# Shaping a minibinder against a Burkholderia Fis family regulator

An aspartate sits in a loop at one edge of this site, offering a negative charge beside a helical surface of leucine, alanine and glycine. The target is a Fis family transcriptional regulator from Burkholderia, possibly just one domain of it, and the binder is a helical minibinder of 93 residues.

Target sequence: MPDGYVRDLSLKHHLALAGCMTGDGNHHLLVELIRTTYLAFYLWEAGIGDANLGVFLDAEIILDRAVLRAEASRRWCVEAGEDEAVKALLRLHDSQIGSVSARTFIESRARLDRLLSVGRSSSPLARHKSTAKRSLP

Starting design: MEDLREDLEELKRAVKELQENDDEDLADRVLELFEDVFEKILERIGNDEDYRKIIESLLERAKRSFEEKDYKAFASVAIKMILVLEVLIKYLV

Predicted complex (target, then binder):
């Protein structure tokens, strides 16, 4: 993938996390982080990126927690201490988009777009939640 | 770009000092430097509305804390502004 495009994506993803940590986050930024988590998982299933399954599960736990909090309080935030799991996912995704072919990236994005058209109730990680080793305290 | 990195390091040092000591003159200079740095960044990255709103909100919160002479709150907002700046500067070429 073109280096300028990869850099712009990486900026957008990391800035979405930073924005959610300032107290001024919004629905769009949190959704961007969720979208990125699932795209990274699809790329990983396609053989792109060196990680264990726990990276995706830990990030999803934190982001689901943030959504539930926002539905109750209207605060779209990731708290201090929660951000490391999301940062680990974003660093993995930086390496994925830096090495992946345009074809594989487009295919994985199409899988994500199909998932999101039916809502988040269909997490691609759901079948793995009870069997994965978790790194979160 | 190198001047922005130097500005970031100056801000980090100054904010660390503000966490320990109330200093109106230092807080005023820190606020002015944040305003200058974010203006330069917004010129380079264009006007993504999400980034602009975050930056404007942080600067407004910092201005309000400074005007109220709440330097503890000012330093807290400044730490968040540094968090945003570190990301912006890291990914700008």
């Amino acid at each position: 993938m073109p280096d300028g495009y990869v850099r712009d994506l990486s900026l957008k993803h990391h800035l979405a996390l930073a924005g959610c940590m300032t107290g001024d986050g919004n629905h769009h930024l949190l959704v961007e982080l969720i979208r990125t988590t699932y795209l990274a998982f699809y790329l990983w299933e396609a053989g792109i990126g060196d990680a264990n399954l726990g990276v995706f599960l830990d990030a999803e736990i934190i982001l689901d927690r943030a959504v539930l909090r926002a539905e109750a309080s209207r605060r779209w935030c990731v708290e201090a201490g929660e951000d490391e799991a999301v940062k680990a996912l974003l660093r993995l995704h930086d390496s994925q988009i830096g090495s992946v072919s345009a074809r594989t990236f487009i295919e994985s994005r199409a899988r994500l777009d199909r998932l999101l058209s039916v809502g988040r109730s269909s997490s691609p990680l759901a079948r793995h939640k009870s069997t994965a080793k978790r790194s979160l305290p | 770009m190198e001047d922005l990195r130097e500005d970031l390091e100056e801000l980090k040092r100054a904010v660390k000092e503000l966490q320990e000591n109330d200093d109106e003159d230092l807080a005023d200079r820190v606020l002015e430097l944040f305003e200058d740095v974010f203006e330069k960044i917004l010129e380079r990255i264009g006007n993504d509305e999400d980034y602009r709103k975050i930056i404007e909100s942080l600067l407004e919160r910092a201005k309000r804390s400074f005007e109220e002479k709440d330097y503890k709150a000012f330093a807290s907002v400044a730490i968040k502004m540094i968090l945003v700046l570190e990301v912006l500067i890291k990914y700008l070429v």

Every structure here, and every effect on binding, comes from a model's prediction and not from measurement.

The aspartate is the target's D24, and at the start it meets S57 and R61 of binder helix 3. Binder helix 4 lies along the target helix bearing L11, H14, L15 and A18. Each step modifies the working design, the best so far, and is compared with it.

## Step 1: Y91F

Y91F is inferior by the score. In helix 4, the binder's tyrosine rests against target S10, L11 and H14 and hydrogen bonds to H14 and D94. Phenylalanine keeps the packing and gains a backbone hydrogen bond to target R7, but lacks the hydroxyl. Losing its bonds probably costs something in this setting, and the tyrosine stays.

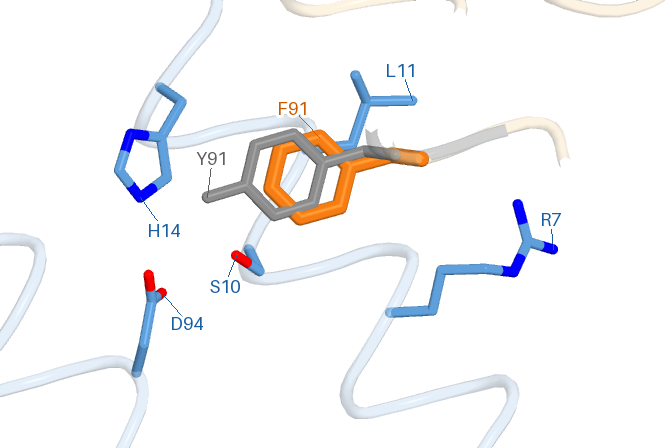
Y91F beside target R7, S10, L11, H14 and D94, with the old side chain gray, the new one orange and target residues blue. Dashes in these pictures mark polar contacts in a single prediction; a bond that most other predictions lack is treated as absent in the text.

## Step 2: D50V, K80N, V93Q

Together, D50V, K80N and V93Q are predicted to destabilize the complex severely. Originally, binder D50 hydrogen bonds to target H28 and touches L29, while K80 meets target T22 and V93 meets target R7. The variant cannot be placed reliably, and no single replacement can be blamed.

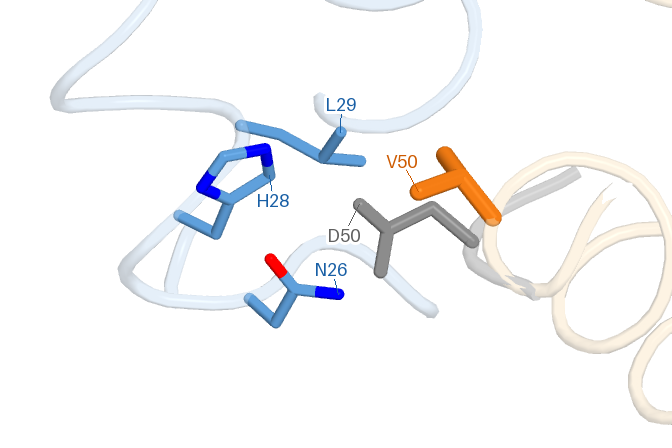
D50V near target N26, H28 and L29, with the variant laid onto the earlier pose.

## Step 3: Y51W, K80H, Y91I

The combination of Y51W, K80H and Y91I is strongly disfavored by the calculation, and its binding mode is uncertain. It enlarges the helix 3 ring lying against target K12 and L15, shortens the lysine beside target T22, and removes the ring and hydroxyl facing target H14. Any of these could spoil the fit.

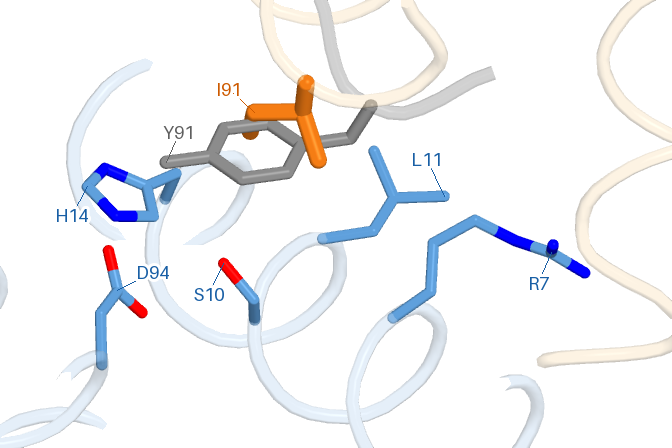
Y91I with target R7, S10, L11, H14 and D94.

## Step 4: Y51W, L58Q, L83E

Y51W with L58Q and L83E is expected to reduce affinity greatly. No dependable pose emerges. Binder L58 had touched target T22, and L83 had covered target A18 and M21. A charged glutamate against those nonpolar residues is a plausible liability, though its effect is not isolated.

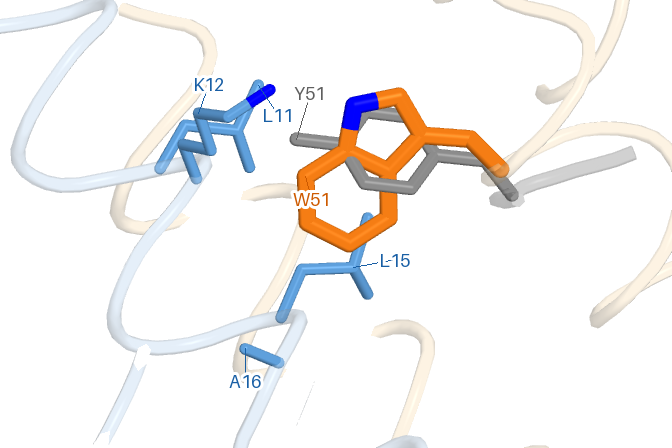
Y51W near target L11, K12, L15 and A16, with the variant laid onto the earlier pose.

## Step 5: D48A, V84N, Y91V

The set D48A, V84N and Y91V is far inferior by the score, with no trustworthy placement. The binder's loop residue D48 has no lasting contact to lose, but V84 grazes target L15, A18 and T22. An amide on that largely nonpolar patch, or the loss of the ring at 91, may be responsible.

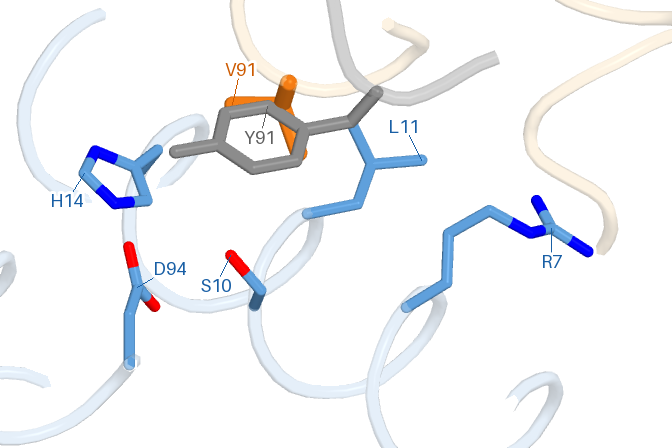
Y91V with target R7, S10, L11, H14 and D94.

## Step 6: S57V, L58V, L88I

S57V, L58V and L88I are jointly expected to hurt a great deal, and the model finds no convincing pose. Valine cannot reproduce the serine's hydrogen bond to target D24. The other replacements reshape the leucines touching target T22 and L15, and all three put beta-branched side chains into helices, which generally accommodate them less well. The working design is still the starting one.

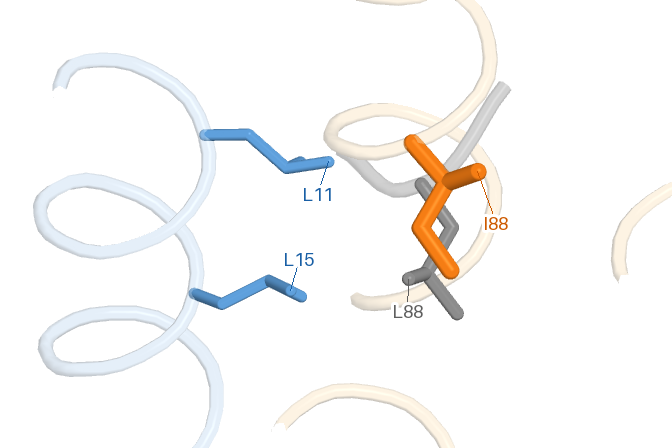
L88I beside target L11 and L15.

## Step 7: Y51F

Y51F is essentially neutral by the score. Phenylalanine retains the tyrosine's contacts with target K12 and L15 and also reaches L11. The hydroxyl appears dispensable here, but removing it brings no clear gain, so the replacement is not kept.

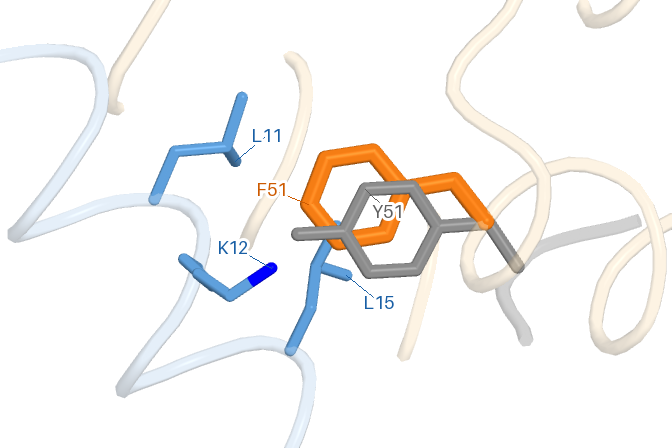
Y51F with target L11, K12 and L15.

## Step 8: R61A

R61A is predicted to destabilize the complex greatly. The binder's arginine forms a salt bridge with target D24 and a hydrogen bond to the backbone of T22. Alanine can do neither, and the pose becomes unreliable. Since this replacement stands alone, it suggests that the arginine anchors helix 3 to the target loop.

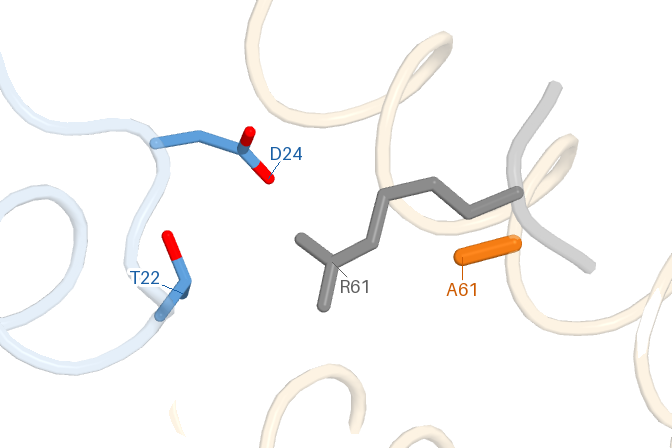
R61A next to target T22 and D24.

## Step 9: Y51H

Y51H is favored by the calculation and enters the working design. Histidine keeps the contact with target L15 but gives up K12, and binder L58 loses touch with target T22. A smaller, more polar ring may suit this spot, although the contacts themselves do not explain the gain.

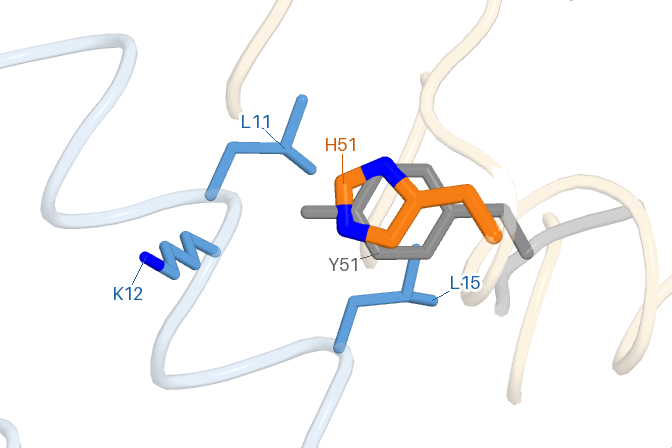
Y51H with target L11, K12 and L15.

## Step 10: V84F

V84F is expected to reduce affinity substantially. Where valine only brushes target L15, A18 and T22, phenylalanine presses against L15, A18 and G19. Binder L58 also regains target T22, and V93 regains target R7. Added contact evidently need not mean a better fit: the ring may be too bulky to let the helices sit closely. Valine stays.

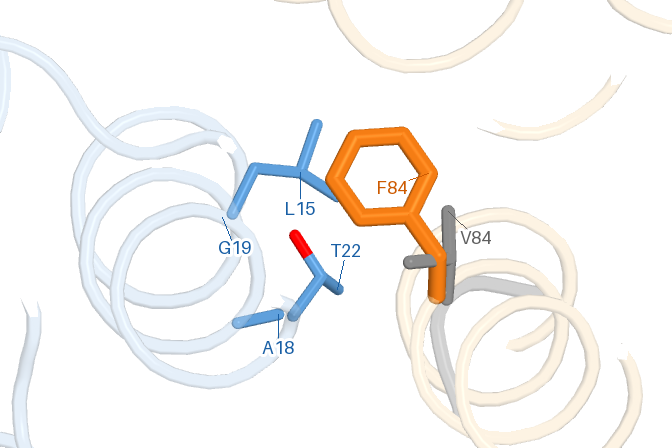
V84F among target L15, A18, G19 and T22.

## Step 11: L58Y

L58Y is heavily disfavored by the calculation. In the working design, this leucine lies against target D24, near the binder's S57 and R61. With tyrosine there is no reliable pose, perhaps because the large ring crowds the loop those neighbors hold.

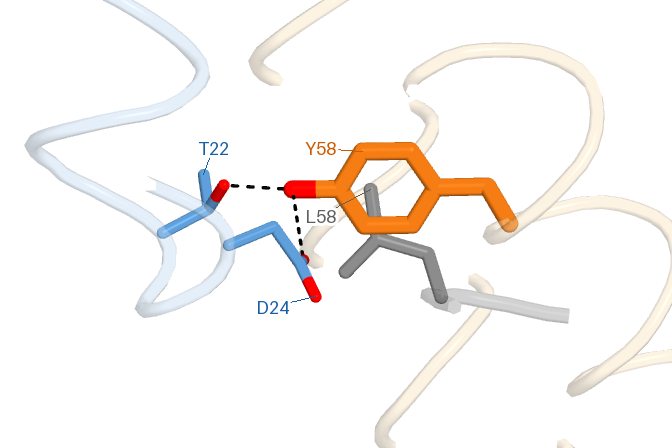
L58Y beside target T22 and D24.

## Step 12: D48F, D50Q, Y91F

D48F, D50Q and Y91F together are expected to enhance affinity, and all three are carried forward. Binder position 48, previously without a stable partner, now spreads a ring across target D8, L11, K12 and L15. Q50 touches target H28 without the former hydrogen bond or L29 contact. F91 keeps target S10, L11 and H14 but loses the tyrosine's hydrogen bonds. Meanwhile, binder H51 gains contacts with target K12 and L29 and a hydrogen bond to the K12 backbone.

The new nonpolar coverage by F48 is an attractive explanation, especially as Y91F alone was unfavorable earlier, but no variant isolates it.

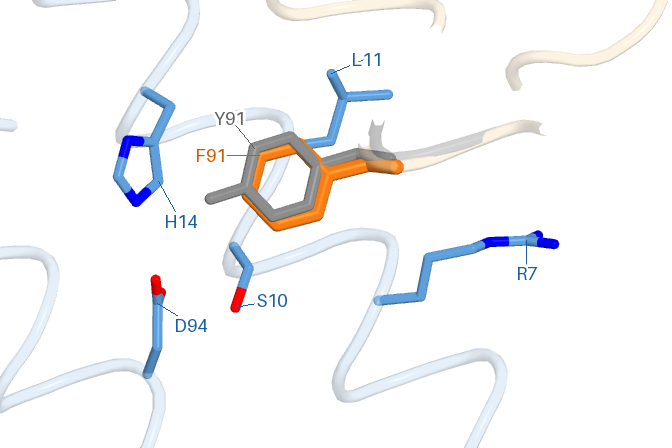
Y91F with target R7, S10, L11, H14 and D94.

## Step 13: L42N

L42N is much inferior by the score and is dropped. Neither residue at this helix 2 position makes sustained contact with the target. Elsewhere, binder I54 picks up target D24 and G25, while L58 loses target D24 and L92 loses target R7. The effect is probably indirect, with asparagine disturbing the binder's own packing and shifting its binding face.

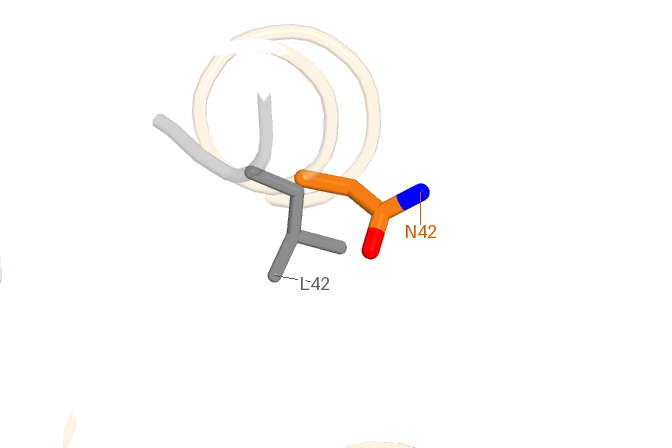
L42N, with no target residue close enough to be drawn.

## Step 14: L58Y

L58Y, now tried alongside F48, Q50 and F91, is predicted to destabilize the complex severely. The leucine's contact with target D24 again gives way to an uncertain pose. Seeing this in both backgrounds supports a local problem with the ring.

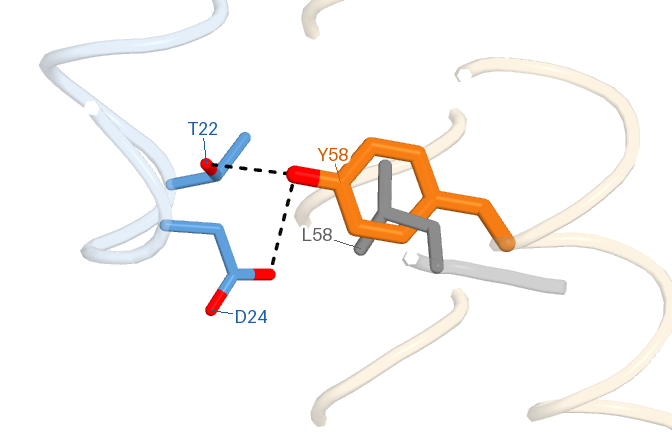
L58Y near target T22 and D24.

## Step 15: F91Q

F91Q is expected to leave affinity about unchanged. Glutamine hydrogen bonds to target S10 and still touches L11, but loses H14, while binder L92 loses target R7 and L11. The new polar bond may offset the lost packing, so a ring seems optional in this background. The working design retains F91.

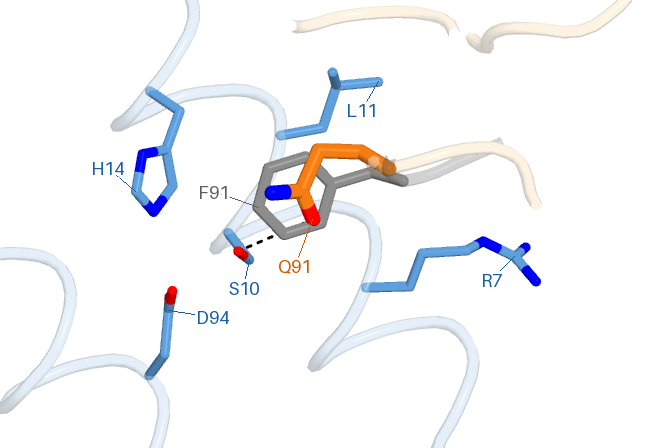
F91Q with target R7, S10, L11, H14 and D94.

## Step 16: F48M, I54F, L88N

Combining F48M, I54F and L88N is expected to hurt, and none is kept. M48 retains only target K12 from the ring's broad patch. F54 extends the isoleucine's contacts with target G19 and L29 to A18, T22 and D24, while N88 sets a polar amide against the same target leucines, L11 and L15.

Binder R44 gains a salt bridge with target D8 and touches L11, but also approaches the like-charged R7, which binder L92 no longer touches. Poorer nonpolar coverage of the target leucines may outweigh the additions, though the causes cannot be separated.

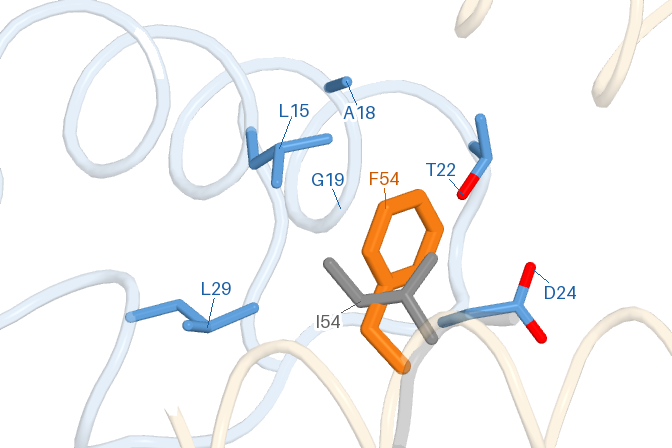
I54F among target L15, A18, G19, T22, D24 and L29.

## Step 17: L58R

L58R is far inferior by the score. Arginine might seem a natural partner for target D24, which the leucine touches, yet the variant has no credible pose. Binder R61 already pairs with that charge, and the position may simply need leucine's size and shape.

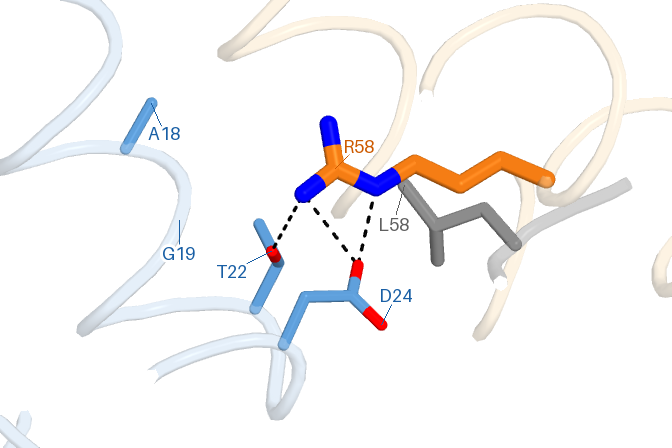
L58R with target A18, G19, T22 and D24.

## Step 18: I45L

I45L is predicted to stabilize the complex and joins the working design. Both side chains in this binder loop only skim target L11. Nearby, binder N47 gains a backbone hydrogen bond to target K12, while L92 loses target R7. The different branching may let the loop settle more favorably against the target.

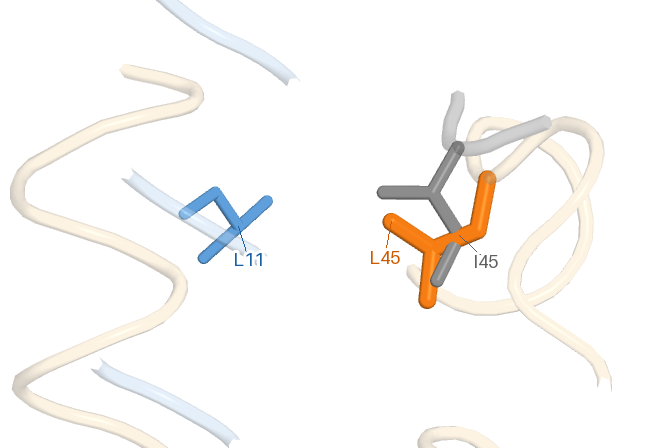
I45L beside target L11.

## The final design

The best design overall carries I45L, D48F, D50Q, Y51H and Y91F. It is far superior to the start by the score, and its interface is predicted with confidence.

Final sequence: MEDLREDLEELKRAVKELQENDDEDLADRVLELFEDVFEKILERLGNFEQHRKIIESLLERAKRSFEEKDYKAFASVAIKMILVLEVLIKFLV

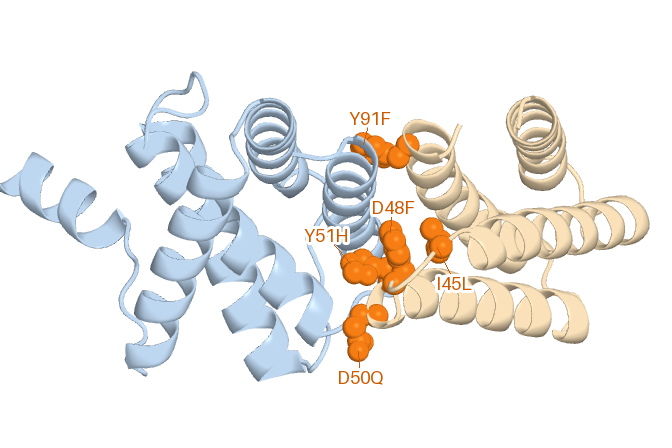
The whole final complex, with the target pale blue, the binder pale orange and side chains that differ from the start as orange spheres.

## What this target wants

At the target's D24, the predictions favor an arginine at binder position 61 for the salt bridge, with S57 hydrogen bonding and L58 packing alongside. Every variant that replaces R61 or L58 loses its reliable pose.

Over target L11 and L15, they favor nonpolar coverage, shared among binder F48, I54, V87 and L88. Histidine is the preferred ring tried at binder position 51, and in the final model it hydrogen bonds to target E32 and the K12 backbone. Leucine is favored at 45, beside N47 and its backbone hydrogen bond.

Toward the edges, binder Q50 meets target H28 and K80 meets target T22, though neither is tested alone. Binder position 91 accepts phenylalanine or glutamine in the later background, while tyrosine is preferred to phenylalanine in the original one.

The calculations argue against a bulky ring at binder position 84, tyrosine or arginine at 58, removal of the arginine at 61, and asparagine at 42, even though that position makes no steady contact with the target.